Minibinder variants against a viral minor capsid protein

A methionine lies exposed on a β-strand of the target, a viral minor capsid protein, in a sheet that has aliphatic side chains in one region and polar and acidic ones in another. A 71-residue minibinder is modelled across this surface.

Target sequence: MIQEYIKDKLETKFNDLEWSVDYKTSDGNYGAVYYDGGDMPDRNDLKGRHVNYQVVIQHEDFERAERIAFGVFDIIHGIIGIRTYHYDAPLFVQYIYAETEPMRIGVINDRMLYTINFNALVYKDYC

Starting binder sequence: SLPIPLELPDGRVLEQTARQLRRLMRRILGDEYPPELDAGGEDADSEEARRRVLRSFQRMVREHFTWPASQ

Here is the predicted structure of the unmutated complex.
């Protein structure tokens, strides 16, 4: 799954967060990658789908939270040419881009919370 | 959907769609998420629906978030 691919890349770089996909497991220093559903098919290629993802992170060290949030942006924005699966269906992710820069929301549970929204162009991959 | 300018209590303006704000609120609030924000498929992008989402997000921020020390 694409959200697991994203989570695995971020977890490798930011191991001071507890990471999950599609649900929240902690009120502490955590990150989560959520699948947000597909948009309309790509107008230039009807076989392509635009799929939305949201990353939410929070950390008690506010400077660290900012570094992680912009690090998430830098790692994921501009990824190209990934092969993965949705269950048994092979997928090709042509690219992933951030829809905006990281957004600081505020402090909750003594932790600064950021969110970053991504979009991926995805094809079925029948290699 | 078109982005909505959301003004936060610390003066920052975020640009998010109503869908993005609802999903973020759902993830932050969990069981406290107001289910009426998900009402009506074709009404989901109406001006009225967008205003409800904006007000609810601002209320969530006021009730559950604080600002950094330099408020």
């Amino acid at each position: 799954m694409i959200q697991e691919y994203i989570k695995d890349k971020l977890e490798t770089k930011f191991n001071d967060l507890e990471w999950s996909v599609d649900y929240k497991t902690s009120d502490g220093n955590y990150g989560a990658v959520y699948y947000d559903g597909g948009d309309m098919p790509d107008r230039n290629d009807l076989k392509g789908r635009h799929v939305n993802y949201q990353v939410v992170i929070q950390h008690e060290d506010f400077e660290r939270a900012e570094r992680i949030a912009f690090g998430v942006f830098d790692i994921i924005h501009g990824i190209i040419g990934i092969r993965t699966y949705h269950y048994d269906a092979p997928l090709f992710v042509q690219y992933i881009y951030a829809e905006t820069e990281p957004m600081r929301i505020g402090v909750i549970n003594d932790r600064m919370l950021y969110t970053i929204n991504f979009n991926a162009l995805v094809y079925k991959d029948y290699c | 959907s078109l982005p909505i300018p959301l003004e936060l209590p610390d003066g920052r303006v975020l640009e998010q769609t109503a869908r993005q704000l609802r999903r973020l609120m759902r993830r932050i609030l969990g069981d406290e998420y107001p289910p009426e924000l998900d009402a009506g498929g074709e009404d989901a992008d109406s001006e009225e629906a967008r205003r409800r989402v904006l007000r609810s997000f601002q209320r969530m921020v006021r009730e559950h978030f604080t600002w950094p020390a330099s408020q």

All structures and outcomes are computed rather than measured, with each effect judged by comparing predicted interfaces. Each trial modifies the running best and is compared with it, and mutations carry forward only where stated.

1. R27→M, in the binder's first helix, together with F65→Y, in its C-terminal loop, is predicted to be severely damaging. In the starting design, R27 rests against target Y34, forms a salt bridge with target D36 and hydrogen-bonds to target Q54, while F65 covers the target strand from I105 to I108. The double mutant cannot be placed reliably on the target, and this trial alone cannot divide the blame.

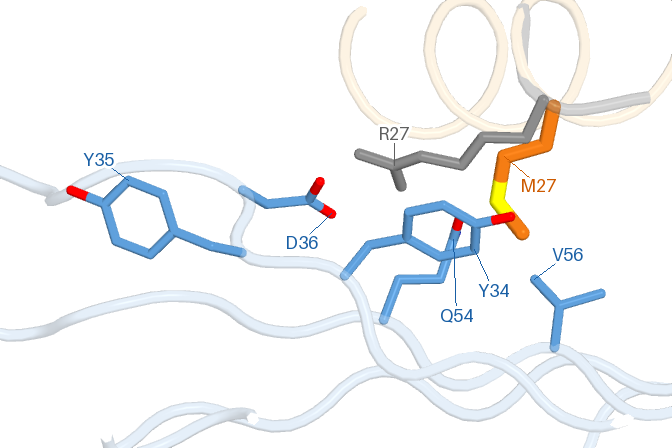
R27→M overlaid on the earlier pose near target Y34, D36 and Q54, with the old side chain gray, the new one orange and target residues blue. Each close-up shows one of several predicted models, with close polar atoms joined by dashes; the discussion ignores those that don't recur across predictions.

2. With I28→M, in the first helix, predicted affinity decreases sharply. The isoleucine sits against target L113, whereas the methionine variant has no dependable binding mode. Both residues are hydrophobic, so the compact, branched shape of isoleucine probably matters here.

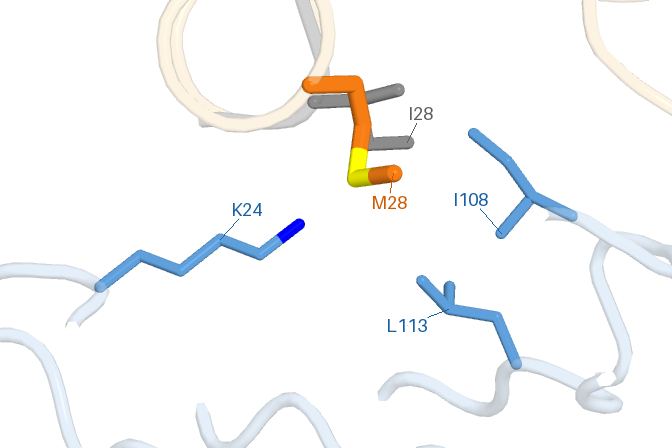
I28→M with target K24, I108 and L113.

3. R12→E, on the binder's second strand, underperforms in silico. The arginine lies along target R104 and hydrogen-bonds to the backbone of target R104 and I105. Reversing its charge might seem to relieve the repulsion between the arginines, but a glutamate side chain cannot donate those hydrogen bonds and may be repelled by the target's nearby E101. Both explanations are tentative, since the variant's placement is uncertain.

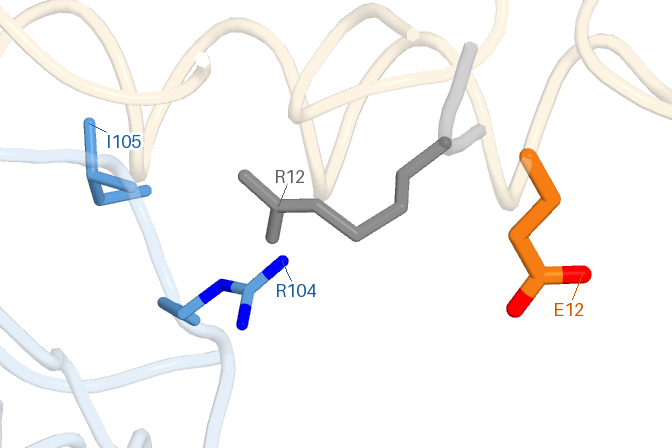
R12→E overlaid on the earlier pose, beside target R104 and I105.

4. F65→Y on its own is predicted to be strongly deleterious. Phenylalanine lies over target I105, G106, V107 and I108, and with tyrosine no convincing complex emerges. Presumably this snug, nonpolar site cannot accommodate the added hydroxyl. The mutation could account for trial 1 by itself, which leaves the effect of R27→M unresolved.

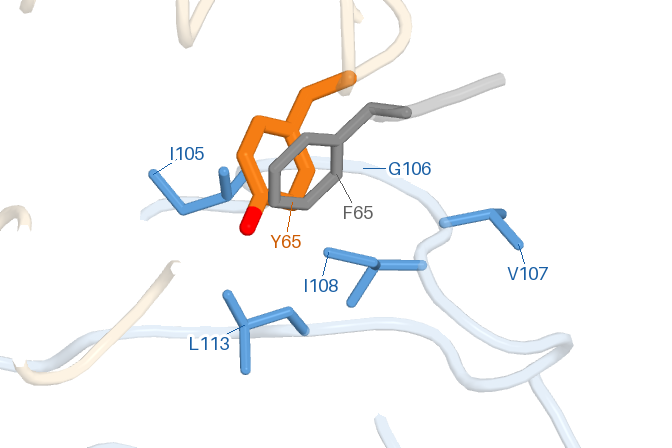
F65→Y with target I105 to I108 and L113.

5. L14→M, on the second strand, is predicted to be advantageous. Leucine touches target M103, and the longer, more flexible methionine keeps that contact while reaching target E101, which plausibly explains the gain. The surroundings adjust too: binder L8 meets target M103, and binder W67 settles against target R104 as binder R12 lets go of it. This variant becomes the running best.

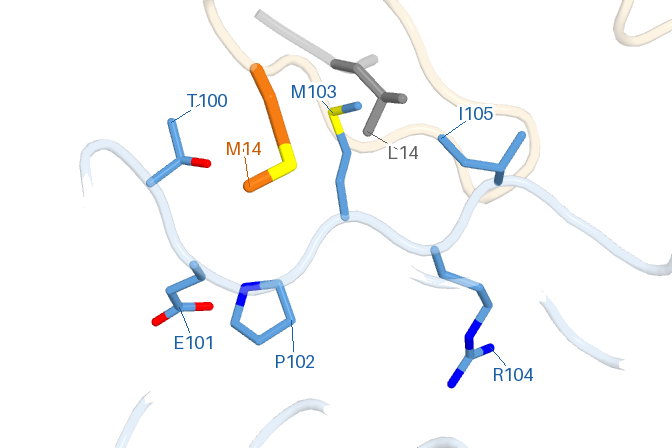
L14→M beside the target segment from T100 to I105.

6. T66→S, in the C-terminal loop, is predicted to be neutral. Either residue makes a backbone-to-backbone hydrogen bond with target V107. Since the main chain supplies the contact, threonine's extra methyl group appears dispensable.

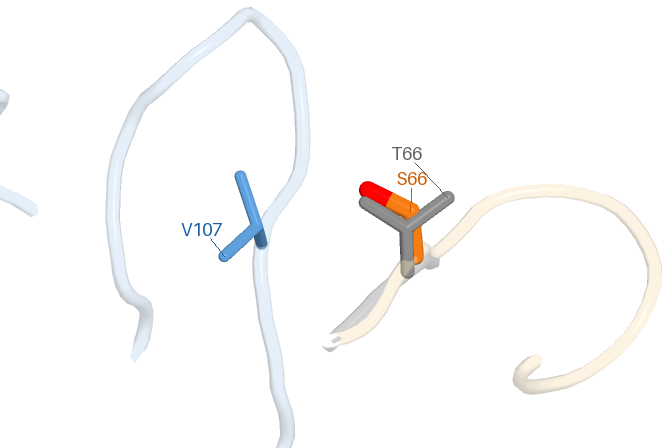
T66→S with target V107.

7. Predicted affinity decreases steeply with R27→K. The arginine's contacts with target Y34, D36 and Q54 give way to a complex that cannot be modelled with confidence. Positive charge is evidently not enough. The flat guanidinium group can lie against a ring while donating hydrogen bonds in several directions, a combination that the shorter lysine probably cannot reproduce.

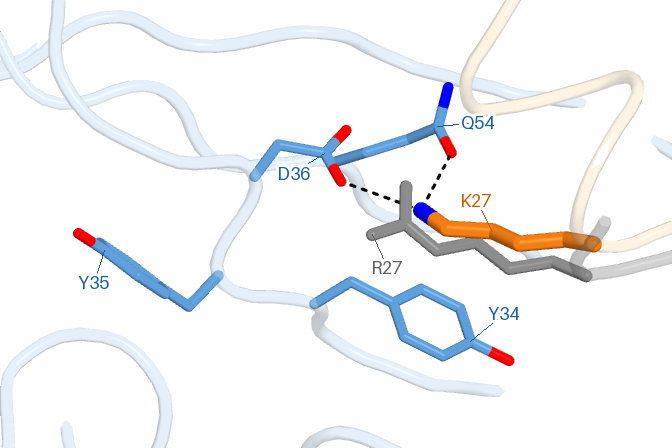
R27→K with target Y34, Y35, D36 and Q54.

8. The pairing of L6→V, on the first strand, with R23→N, in the first helix, outperforms the running best in silico. L6 only grazes target M103, and valine makes no lasting contact. At position 23, a salt bridge to target D36 becomes a hydrogen bond, with packing retained. Binder R19 now takes up a salt bridge with D36 and leans on target N52, while binder Q20 meets target N117. The smaller asparagine may make room for R19, but neither mutation is tested alone, so neither can claim the credit. Both carry forward.

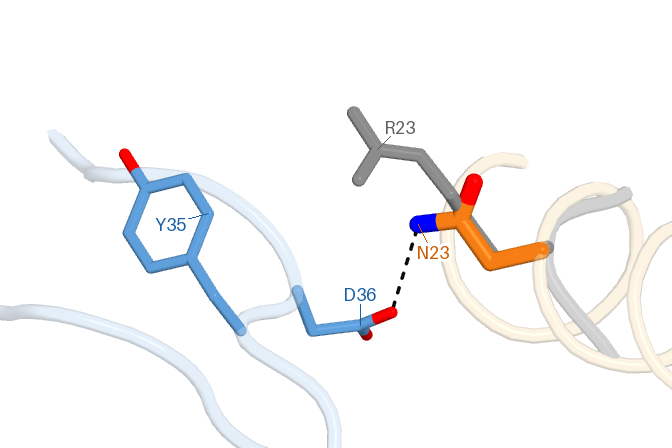
R23→N with target Y35 and D36.

9. F65→W is predicted to be highly damaging. Tryptophan still touches target I105 and G106 but gives up V107 and I108. The binder shifts, separating its L8 from target M103 and its R12 and M14 from target E101, while R12 returns to target R104. Together with the tyrosine result, this suggests a site closely fitted to phenylalanine.

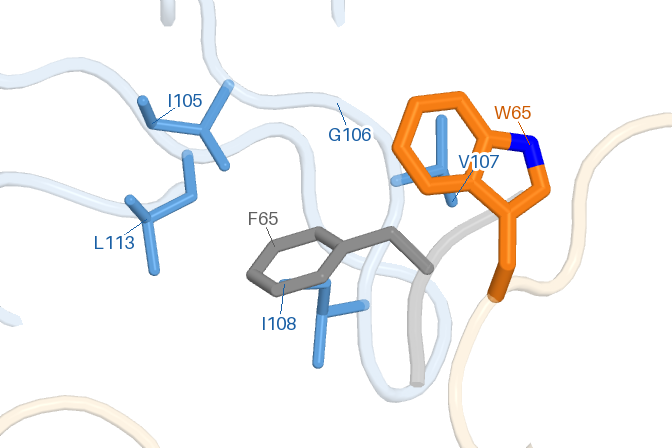
F65→W with target I105 to I108 and L113.

10. R27→I underperforms the running best in silico. In a shifted pose, isoleucine finds nonpolar contacts with target Y30, Y34 and V56, and its backbone hydrogen-bonds to target K24. These apparently do not repay the loss of arginine's polar bonds to target D36, Q54 and the Y35 backbone. The contacts do not explain why the penalty is milder than with lysine.

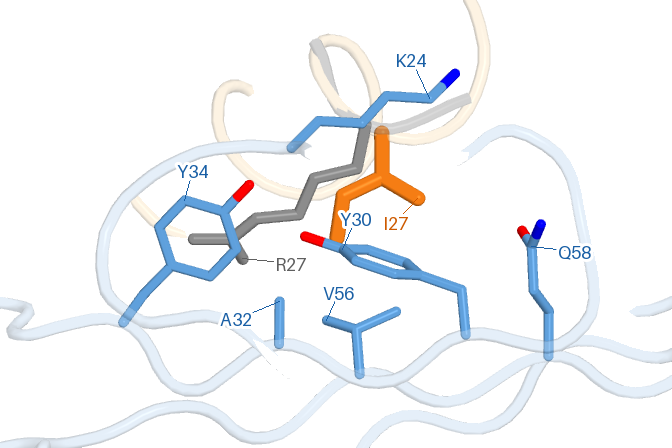
R27→I, with the old binder overlaid on the new pose, near target K24, Y30, Y34 and V56.

11. Predicted affinity is essentially unchanged by S70→N. This loop position is next to last in the binder, and neither serine nor asparagine holds a persistent contact with the target, so there is little for the exchange to alter.

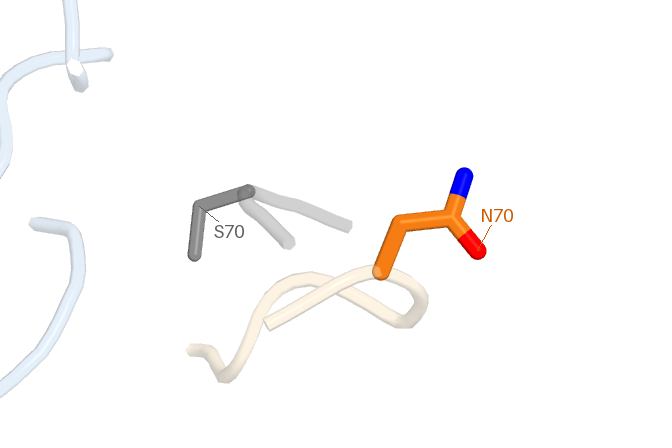
S70→N, with the old binder overlaid on the new pose and no target residue close enough to draw.

12. With L8→Q, on the first strand, predicted affinity increases. Leucine's nonpolar contact with target M103 is exchanged for a hydrogen bond to the backbone of target R104, so the amide may be satisfying an exposed polar group on that strand. Further away, binder R19 gains a hydrogen bond to target N52, and the backbones of binder Q20 and L24 bond to target Q54. R19 loses its bond to the target D36 backbone, and binder W67 leaves target G106. The mutation joins the running best.

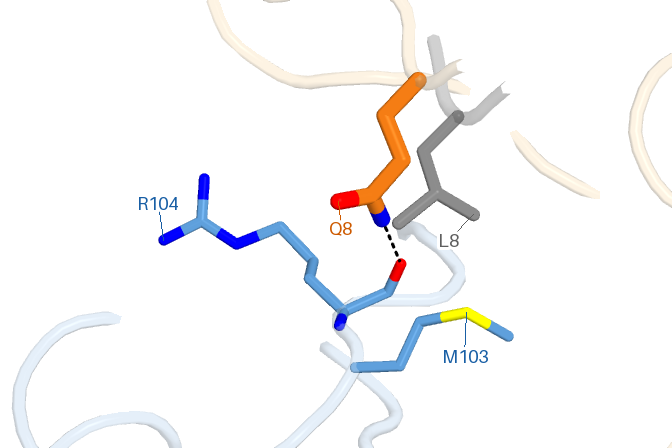
L8→Q with target M103 and R104.

13. H64→R, in the second helix, is predicted to be tolerated, with no clear gain. Histidine and arginine both merely brush target V107 and I108. Although it adjoins binder F65, this position seems to lie at the margin of the interface.

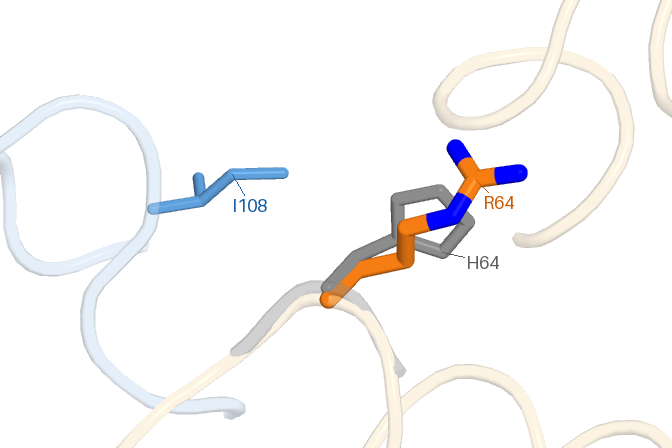
H64→R with target I108.

14. L21→E, in the first helix, is predicted to be severely deleterious. Leucine has only a glancing contact with target M103 and glutamate has no stable one, so the direct contacts explain little. Elsewhere, binder R19 loses target N52 and the binder L24 backbone loses its bond to target Q54, although binder Q8 and P9 gain contacts with target M103 and R104, respectively. One possibility is that the charge disturbs the binder's own packing, and with it the seating of the helix.

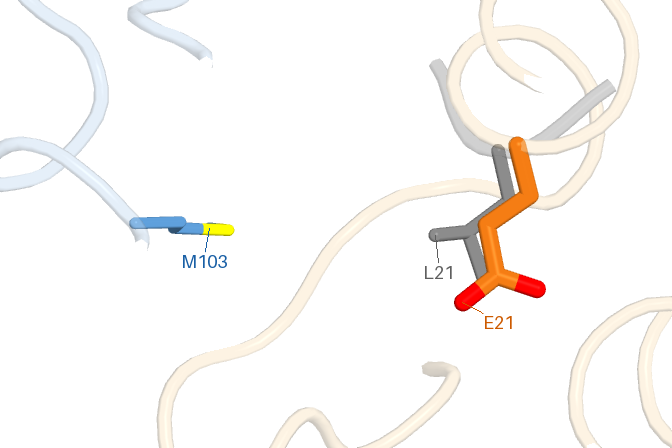
L21→E with target M103.

15. With R27→V, predicted affinity decreases. Valine preserves the contact with target Y34 but cannot make arginine's polar bonds to target Y35, D36 and Q54. Binder N23 switches its hydrogen bond from D36 to Q54, binder L24 loses its hold on Q54, and binder R19 gains a salt bridge to target D39. As with isoleucine, nonpolar contact seems to replace only part of what arginine provides.

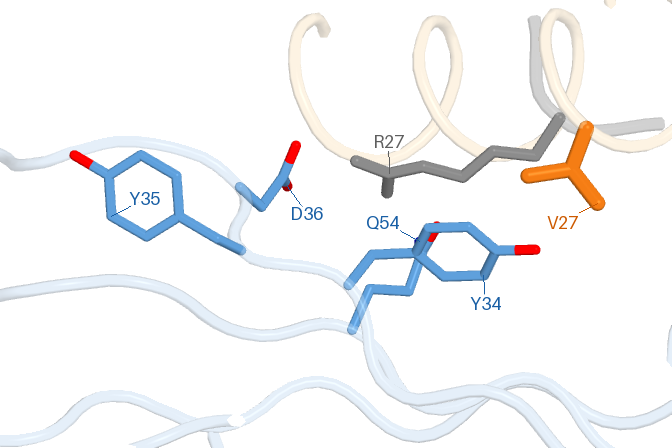
R27→V with target Y34, Y35, D36 and Q54.

16. Combining E15→R, on the second strand, with I28→F greatly underperforms in silico. Position 15 scarcely reaches target T100 with either side chain. The phenylalanine meets target I108 instead of L113, and binder Q20 and L24 lose their contacts with target Q54. A bulky ring unsettling the helix would agree with the sensitivity seen for I28→M, but the charge reversal may also contribute.

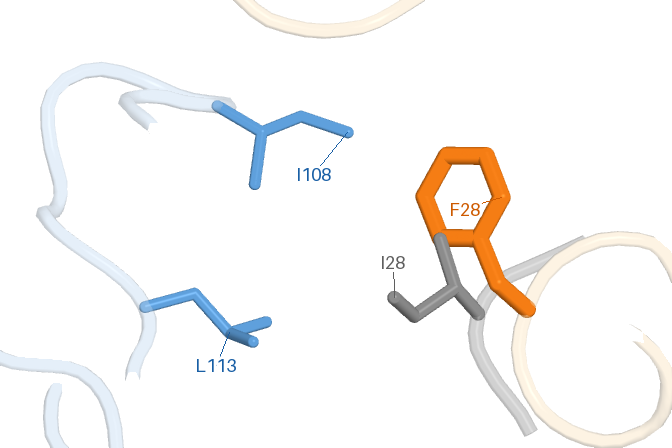
I28→F with target I108 and L113.

17. R19→M, in the first helix, is predicted to be neutral. Arginine forms a salt bridge with target D36 and both touches and hydrogen-bonds to target N52, whereas methionine only skims them. The contacts alone would suggest a penalty. Perhaps these bonds gain little over hydration, particularly when binder N23 and R27 already engage D36.

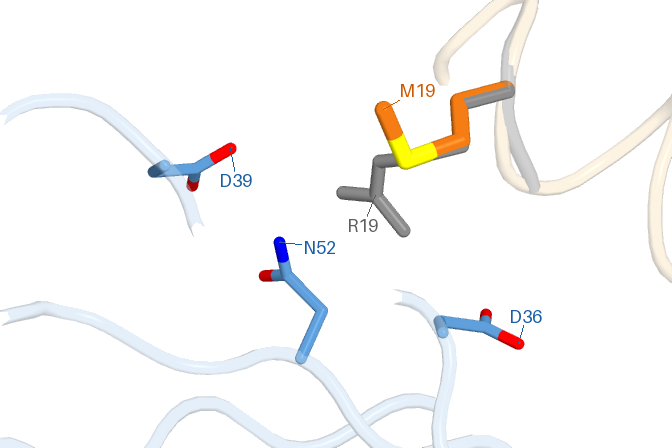
R19→M with target D36, D39 and N52.

18. V61→K, in the second helix, leaves predicted affinity about level. Valine is just within reach of target I105, and lysine makes fuller contact with it. Its methylene chain can lie against isoleucine, but any gain may be offset by the cost of restraining a flexible, charged side chain.

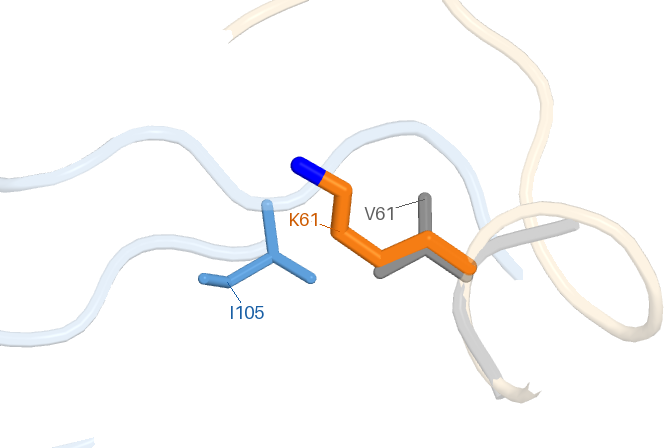
V61→K with target I105.

19. M14→V is predicted to be deleterious. Valine keeps the contact with target M103 but no longer reaches target E101, and binder R19 loses its hydrogen bond to target N52. Leucine also falls short of E101, so the results at this position consistently suggest a benefit from methionine's length.

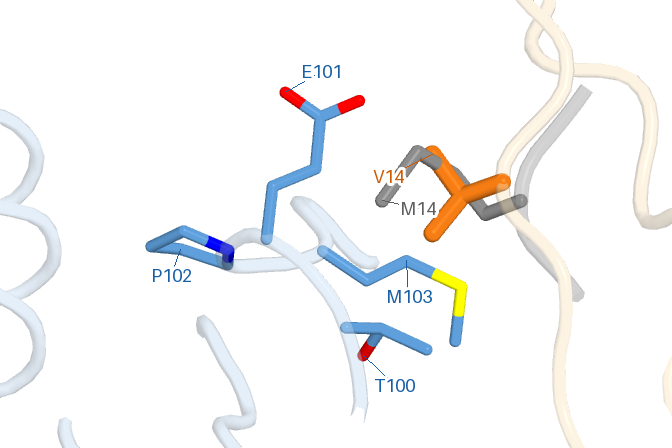
M14→V with target T100, E101, P102 and M103.

The best design overall is the variant from trial 12, which carries L6→V, L8→Q, L14→M and R23→N. It far outperforms the starting design in silico, and its interface is predicted with confidence.

Final binder sequence: SLPIPVEQPDGRVMEQTARQLRNLMRRILGDEYPPELDAGGEDADSEEARRRVLRSFQRMVREHFTWPASQ

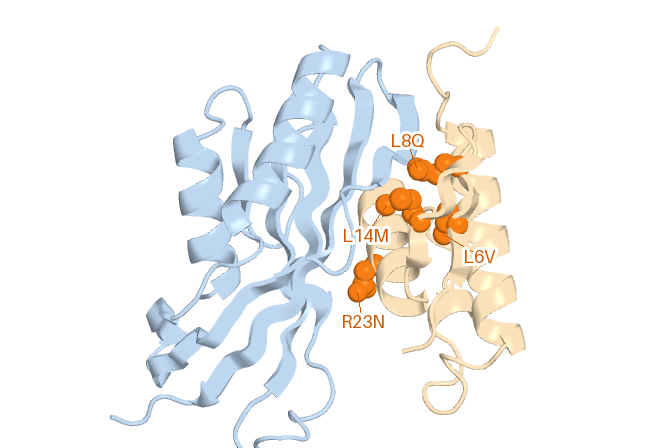
The final complex, with the target pale blue, the binder pale orange and the side chains that differ from the start shown as orange spheres.

Against the target's nonpolar patch, the predictions favor closely fitted hydrophobic side chains: phenylalanine at binder position 65, over target I105 to I108, and isoleucine at 28, against target L113. Binder L24, F57, W67 and P68 add packing around them, though none is varied here. At the polar patch formed by target Y34, D36 and Q54, the preference is for arginine at binder position 27, which supplies packing, charge and hydrogen bonds together. Along target E101 to R104, it is for a long methionine at binder position 14, a glutamine at 8 that can bond to the backbone, and arginine over glutamate at 12. Binder N23 is favored in combination with V6.

The predictions argue against enlarging binder F65 or adding a hydroxyl to it, replacing R27 even with lysine, exchanging I28 for a longer side chain, shortening M14, or placing glutamate at position 12 or 21. Binder positions 19, 61, 64, 66 and 70 each accept the substitution tried with little predicted effect, and appear to offer the most freedom.